# Designing a minibinder against the Acidaminococcus head-tail connector protein

Target, the head-tail connector protein from Acidaminococcus: MTLDEVKQHLRVEGSEDDALITSEIAAAESYVKDAVSSYATLYAGDAGFKAKADMVMLAIVTNLYEDRVGEKKDMGYIIQSMLHQLSLWEG

Starting minibinder: SMAKRRAKLQKSLALLRIQFDFFAQIYKNIQKKKAADGGQAAKYQNELDILKSDLDTLQMYMDEVKAQL

Here is the predicted structure of the unmutated complex.
């Protein structure tokens, strides 16, 4: 998932937040790596897994970006449920 | 402003749609697995129940956002 793709989904213009969004993408990938032990192999080799992992990482980045000044409690549970589903992936 | 509020609601709806589609795709796949493997039907049904709860919650949130648009 590229910085530009994420910025398009967030509808962010300009480059003011590029460093922040880049670090949030890295954090989102770390959450998925922690949930899925075979992440690197699946992400590179399984298009179905990549598509779903990208959906989860986008949800995480969006939550981190919009919650810069506060926490959204209800959305945290849904993200945890998404990570759980990725951990159950069967190719 | 009304334009800023509407844009924020549409962004929230887009995120909720992504999350909903994620669980809906998995739900359909588990339904197929349950139909093909009756020996694990109770396990698959438990997974479907959890997914249905997530889908219902997301549908409720999307309905709430749509009502404000």
């Amino acid at each position: 998932m590229t910085l530009d793709e994420v910025k398009q989904h967030l509808r962010v213009e300009g480059s003011e937040d590029d460093a922040l969004i880049t670090s949030e993408i890295a954090a989102a990938e770390s959450y998925v790596k922690d949930a899925v032990s075979s992440y690197a192999t699946l992400y590179a080799g399984d298009a179905g897994f990549k598509a779903k992992a990208d959906m989860v990482m986008l949800a995480i980045v969006t939550n981190l970006y919009e919650d810069r000044v506060g926490e959204k409690k209800d959305m945290g549970y849904i993200i945890q449920s998404m990570l759980h589903q990725l951990s159950l992936w069967e190719g | 402003s009304m334009a800023k509020r509407r844009a924020k609601l549409q962004k929230s709806l887009a995120l909720l749609r992504i999350q909903f589609d994620f669980f809906a795709q998995i739900y359909k796949n588990i339904q197929k697995k349950k139909a093909a493997d009756g020996g694990q039907a109770a396990k698959y049904q438990n997974e479907l129940d959890i997914l249905k709860s997530d889908l219902d919650t997301l549908q409720m949130y999307m309905d709430e956002v749509k009502a404000q648009l």

All structures and binding effects described here were computed with a model, not measured.

## The central contacts

The first mutant changed binder Phe22 to Asp and Leu51 to Asn. Phe22, on helix 1, had nestled among target Lys52, Met55, Val56, Met82, Gln85 and Leu86, while Leu51, on helix 2, met target Gln85. Predicted binding was far weaker, and the binder could not be placed reliably. Burying a charge in this largely nonpolar patch was probably costly, although Asn51 may have contributed.

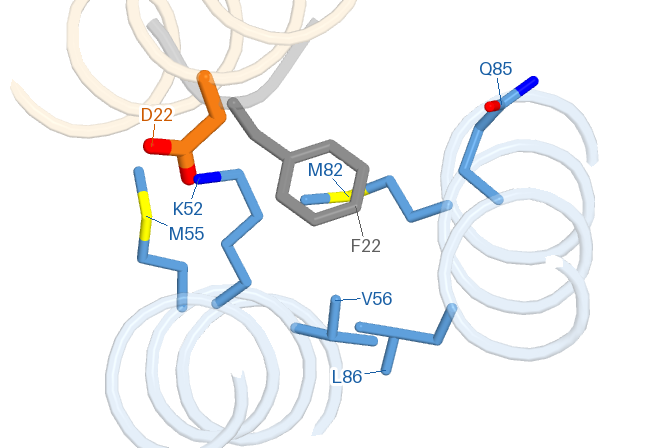
Phe22 to Asp, overlaid on the parent's pose near target Met55, Val56 and Met82, with the old side chain gray, the new one orange and target residues blue. The close-ups each come from a single predicted structure, whose polar contacts are dashed; the description keeps to bonds found in a majority of the models.

Phe23 to Leu was paired with Thr57 to Val. Phe23, on helix 1, had rested against target Ser81, Met82 and Gln85, and Thr57, on helix 2, grazed target Ile78. The modelled interaction got weaker. Leu23 kept only Met82, and Val57 brushed target Tyr77. The ring's wider coverage may have mattered in this parent, but the pair could not establish that.

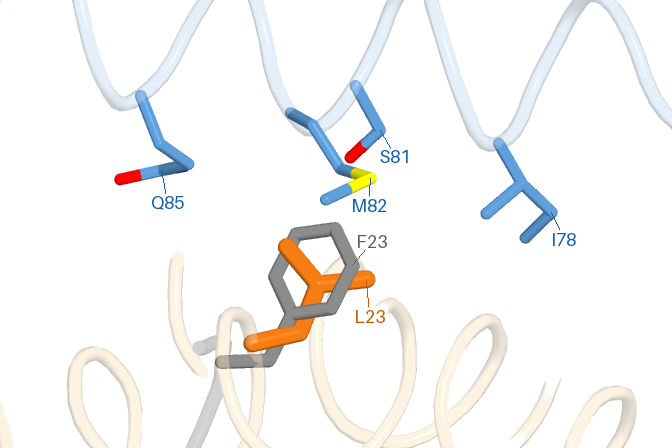
Phe23 to Leu beside target Ile78, Ser81, Met82 and Gln85.

## Along the helices and beside the target's Arg11 loop

Lys11 to Asn altered a helix 1 residue that only skimmed target Leu10, Arg11 and Glu66. Predicted affinity increased, and this mutant became the parent. Asn11 hydrogen-bonded to the Leu10 backbone and lay against Arg11, while binder Gln19 gained contact with target Ala59. A short amide probably suited that backbone better than a long, flexible lysine.

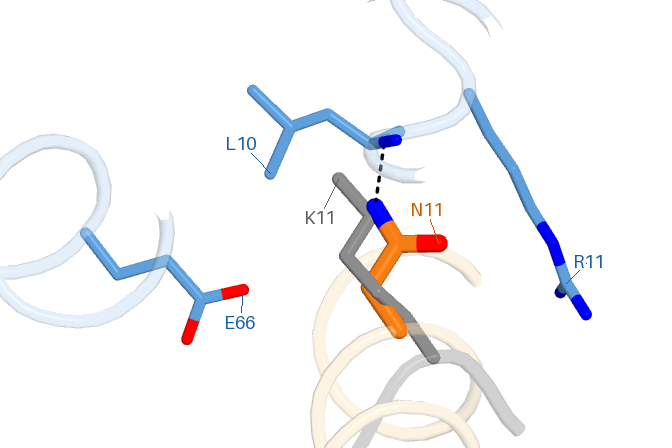
Lys11 to Asn beside target Leu10, Arg11 and Glu66.

Ile26 to Gly removed a helix 1 side chain that leaned on target Lys52 and Gln85. The mutant was predicted to bind more weakly. Gly26 scarcely reached Lys52, suggesting that nothing in this setting made up for the lost packing.

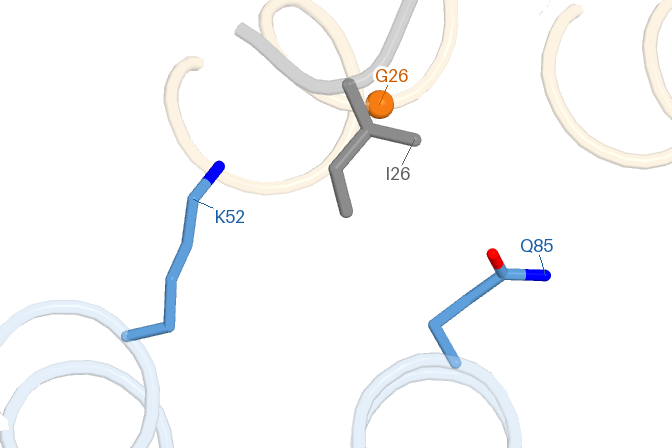
Ile26 to Gly with target Lys52 and Gln85.

Ala14 to Ser came with Asp54 to Lys. Ala14, on helix 1, had no consistent partner, whereas Asp54, on helix 2, touched target Ile78 and hydrogen-bonded to target Ser81. Predicted binding was weaker. Ser14 grazed target His9 and Arg11, and Lys54 still bonded to Ser81 but left Ile78. Lost packing or reversed charge could have been responsible, as could serine's poorer helix propensity.

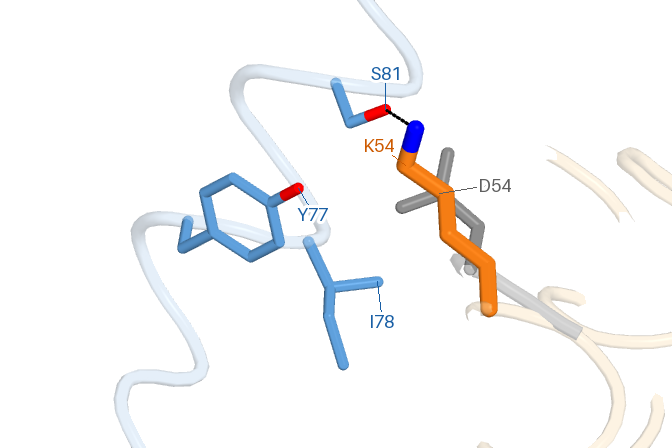
Asp54 to Lys near target Tyr77, Ile78 and Ser81.

Phe23 to Leu was then made alone, replacing a ring that in this parent covered target Ile78, Ser81, Met82 and Gln85. Predicted affinity decreased sharply. Leu23 again reached only Met82, and binder Gln19 lost target Ala59. With the binder seated this way, leucine apparently could not span the same surface.

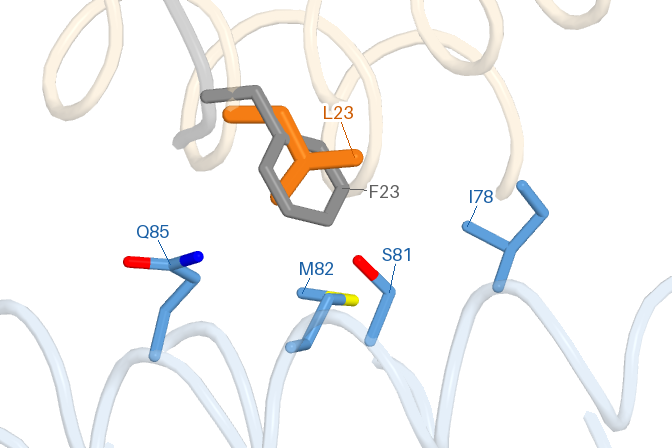
Phe23 to Leu against target Ile78, Ser81, Met82 and Gln85.

Gln10 to Asn shortened a helix 1 side chain in glancing contact with target Arg11. This mutant was inferior by the score. Asn10 had no lasting contact, and its neighbor Asn11 lost the hydrogen bond to target Leu10, so the cost may have been indirect.

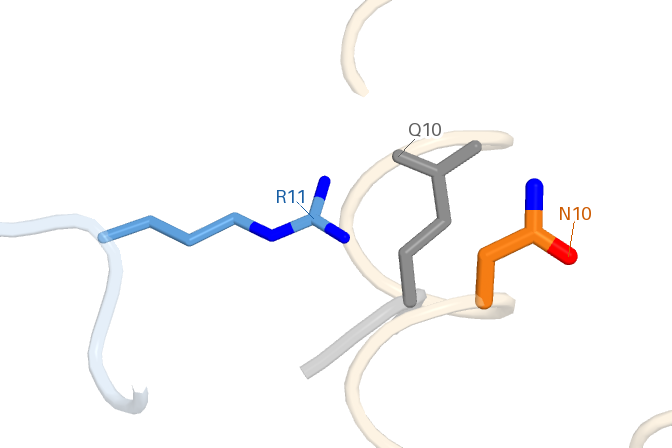
Gln10 to Asn next to target Arg11.

Another mutant combined Ser12 to Asn with Phe23 to Arg. Ser12, on helix 1, had lightly touched target Glu66, and Phe23 lay on the target helix around Met82. The modelled interaction got much weaker, with no dependable binding arrangement. A charged group on that partly hydrophobic surface was the likelier culprit, though neither mutation was tested alone.

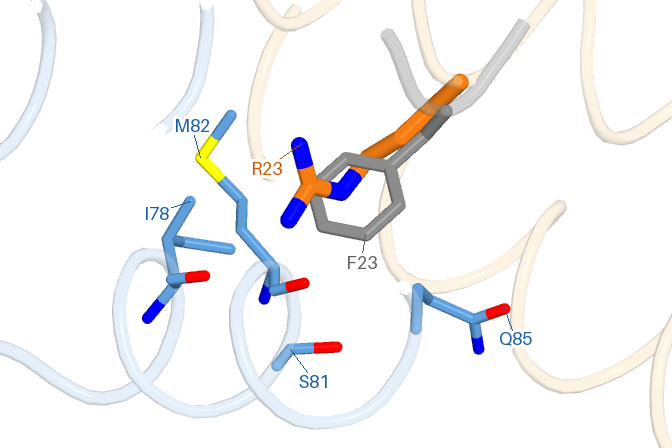
Phe23 to Arg, overlaid on the parent's pose, with target Ile78, Ser81, Met82 and Gln85.

Asn11 to Ser was made together with Gln19 to Met. Asn11 had engaged target Leu10 and Arg11, while Gln19, on helix 1, contacted target Ala59, Ile78 and Met82. Predicted binding was essentially unchanged, so the parent stayed. Ser11 hydrogen-bonded to target Glu66, and Met19 lay against target Met75, Ile78 and Met82. Each site may have made an even trade, or a gain may have canceled a loss.

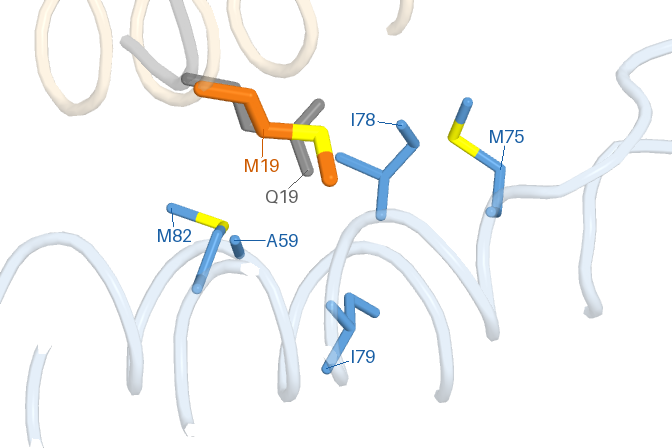
Gln19 to Met among target Ala59, Met75, Ile78 and Met82.

Phe22 to His exchanged the ring seated among target Lys52, Met55, Val56, Met82 and Gln85. The mutant was predicted to bind far more weakly, and its placement was uncertain. Histidine is aromatic but smaller and more polar, so this result, like the one involving aspartate, suggested a need for nonpolar bulk here.

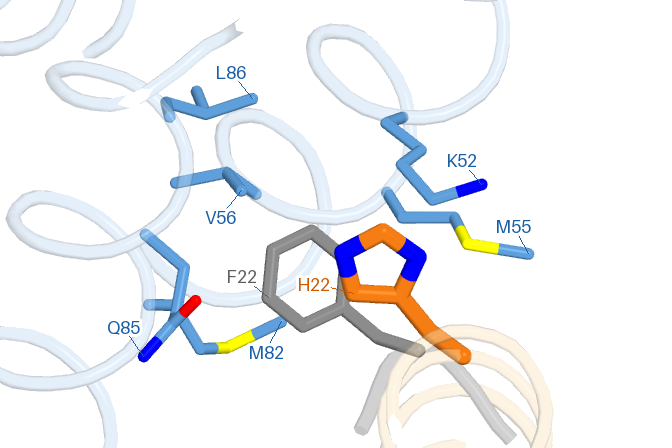
Phe22 to His, overlaid on the parent's pose, amid target Met55, Val56, Met82 and Leu86.

Asn11 to Tyr replaced the amide that bonded to the target's Leu10 backbone and lay against its Arg11. Predicted affinity decreased greatly, and no trustworthy complex emerged. Lysine, asparagine and serine had all been accommodated, so the rigid ring may have been too bulky.

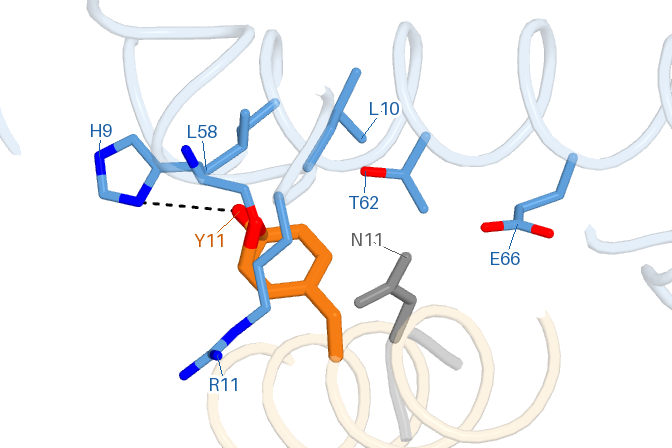
Asn11 to Tyr near target His9, Leu10, Arg11 and Glu66.

Gln19 to Lys introduced a charge where glutamine had met target Ala59, Ile78 and Met82. Predicted binding was much weaker. The binder adopted a different pose, with Lys19 hydrogen-bonding to target Asn63 and the Asp67 backbone and touching target Leu64 and Gly70. The original nonpolar site, which had accepted neutral glutamine and methionine, probably disfavored a buried charge.

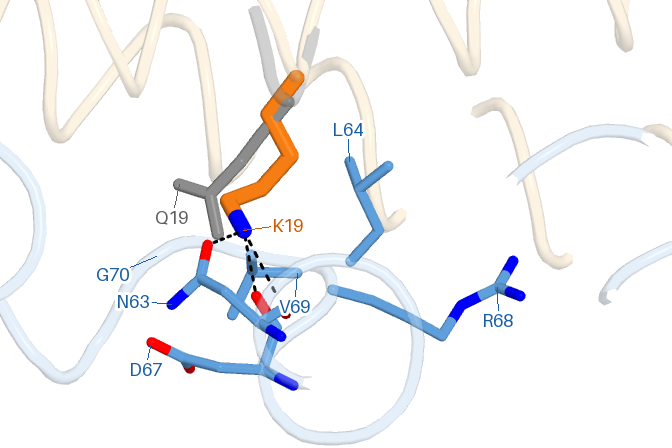
Gln19 to Lys, with the parent overlaid on the new pose, near target Asn63, Leu64, Asp67 and Gly70.

## Around target Met55, Ile78 and their neighbors

Ile18 to Ala trimmed a helix 1 side chain resting on target Met55. The mutant was predicted to bind far more tightly and became the parent. Ala18 hardly reached Met55, but the binder shifted. Its Ala7 and Lys8 now met target Arg11, and Lys8 formed a salt bridge with target Glu71, although contacts with target Leu10, Val56 and Ala59 were lost. The branched isoleucine may have held the helix away from a better overall fit.

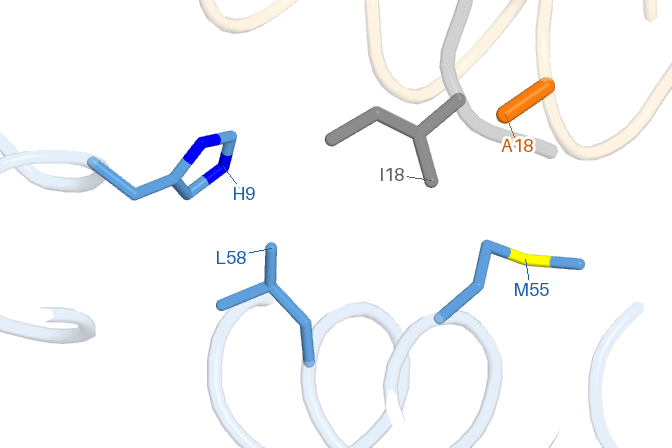
Ile18 to Ala beside target His9, Met55 and Leu58.

Leu15 to Pro was combined with Ile26 to Lys. In the new parent, Leu15 sat among target His9, Met55, Leu58 and Ala59, and Ile26 touched target Gln85. The modelled interaction got far weaker, leaving no well-defined pose. Proline lacks a backbone hydrogen-bond donor and likely disrupted helix 1, though the lysine's share was unknown.

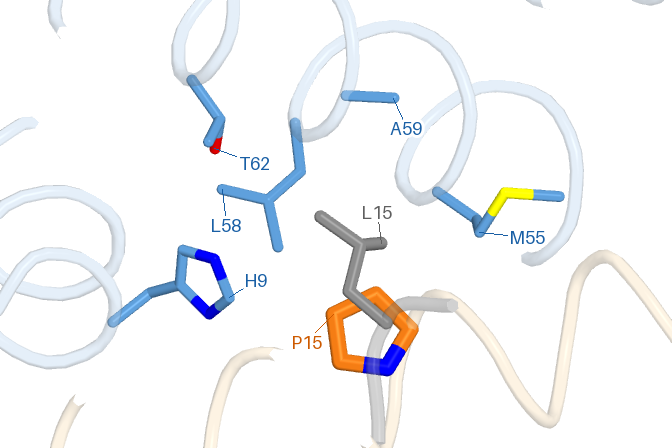
Leu15 to Pro, overlaid on the parent's pose, with target His9, Met55, Leu58 and Ala59.

On binder helix 2, Leu58 to Phe enlarged a residue that pressed against target Ile78. It was far inferior by the score, and its contacts could not be assigned with confidence. Since both side chains are hydrophobic, size or shape was the probable obstacle.

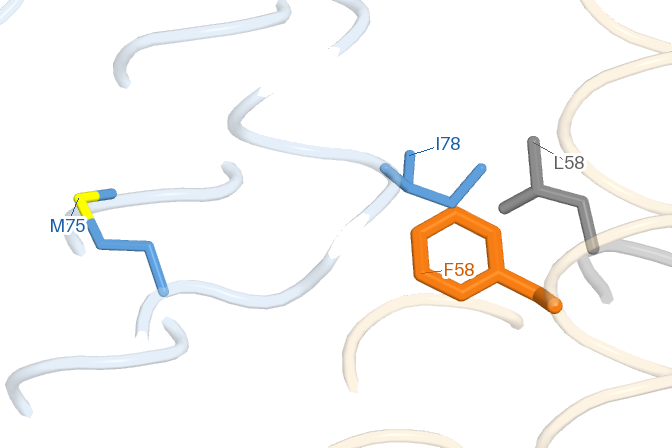
Binder Leu58 to Phe near target Met75 and Ile78.

Lys8 to Trp changed the helix 1 residue that lay along target Arg11 and paired with target Glu71. Predicted affinity decreased steeply, and the binder found no convincing position. Tryptophan could not supply the salt bridge and may also have crowded the loop.

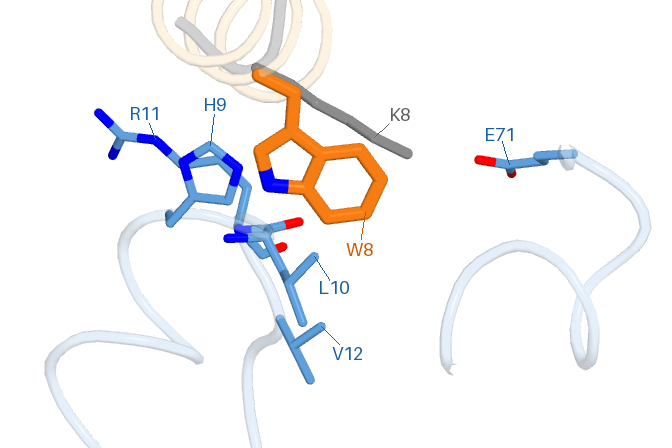
Lys8 to Trp, overlaid on the parent's pose, near target Arg11 and Glu71.

Leu15 to Tyr put an aromatic residue where leucine had contacted target His9, Met55, Leu58 and Ala59. Predicted binding was much weaker, with no reliable geometry. The site probably lacked room for the ring or a partner for its hydroxyl.

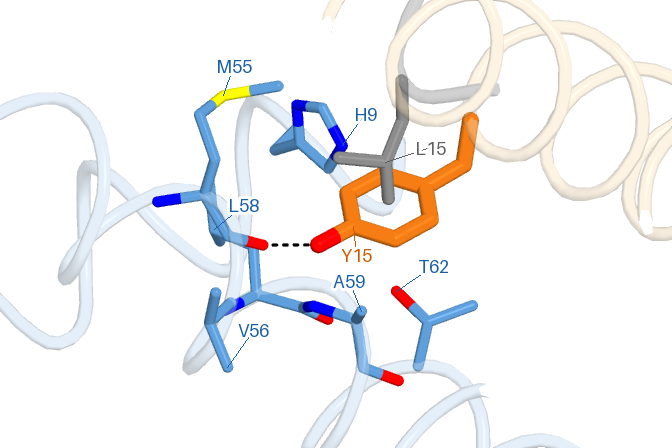
Leu15 to Tyr among target His9, Met55, Leu58 and Ala59.

Phe23 to Leu and Ile26 to Gly were made together in the Ala18 parent, where Phe23 covered target Ser81, Met82 and Gln85, and Ile26 also met Gln85. Predicted binding was stronger, and both mutations were kept. Leu23 contacted Ser81 and Met82, while Gly26 only brushed Gln85. Binder Ala18, Gln19 and Phe22 settled against target Met55, Ala59 and Val56, respectively, although binder Lys33 lost its salt bridge to target Glu90.

Each mutation alone had weakened predicted binding while position 18 was isoleucine. With alanine there, the smaller residues may have let helix 1 seat more closely. Whether this depended on Ala18, on pairing the mutations, or on both remained unresolved.

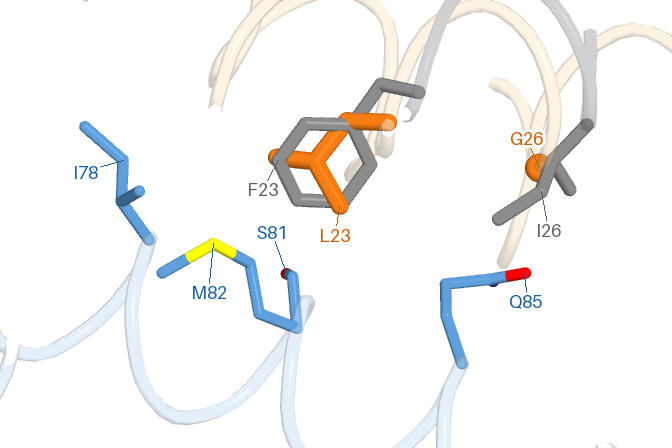
Phe23 to Leu and Ile26 to Gly with target Ile78, Ser81, Met82 and Gln85.

## The whole interface

The best design carried Lys11 to Asn, Ile18 to Ala, Phe23 to Leu and Ile26 to Gly. It had a confidently modelled interface and was predicted to bind far more tightly than the start.

Final minibinder: SMAKRRAKLQNSLALLRAQFDFLAQGYKNIQKKKAADGGQAAKYQNELDILKSDLDTLQMYMDEVKAQL

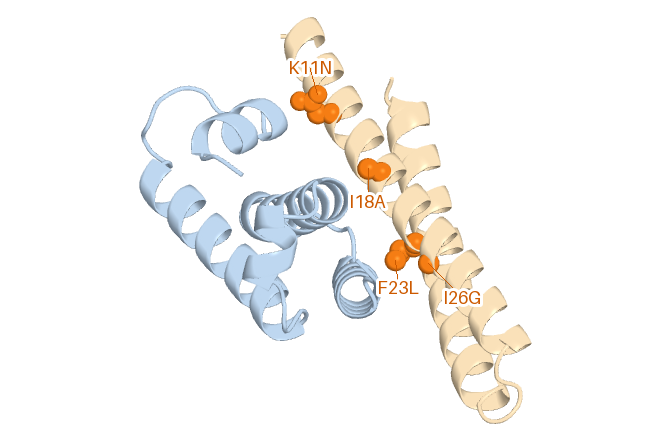
The final complex, with the target pale blue, the binder pale orange and side chains that differ from the start as orange spheres.

The predictions favored a closely fitted hydrophobic center: binder Phe22 among target Met55, Val56, Met82 and Leu86, binder Leu15 against target Met55, Leu58 and Ala59, and binder Leu58 on target Ile78. Nearby, they preferred a small alanine at binder position 18 and an uncharged residue at 19. Leu23 and Gly26 were favored only as a pair alongside Ala18.

Polar residues suited the edges. In the final model, binder Asn11 hydrogen-bonded to the backbone of target Gln8 and His9, and binder Lys4 and Lys8 paired with target Glu13 and Glu66. On helix 2, Glu47, Asp54 and Tyr61 hydrogen-bonded to target His84, Ser81 and the Asp74 backbone, respectively, though none of these three was varied alone.

The predictions argued against polar replacements at binder position 22, lysine at 19, and large rings at 8, 11, 15 or 58. Less directly, they disfavored proline at 15 and arginine at 23. Overall, they favored side chains sized to let the whole helix fit, even at the cost of individual contacts.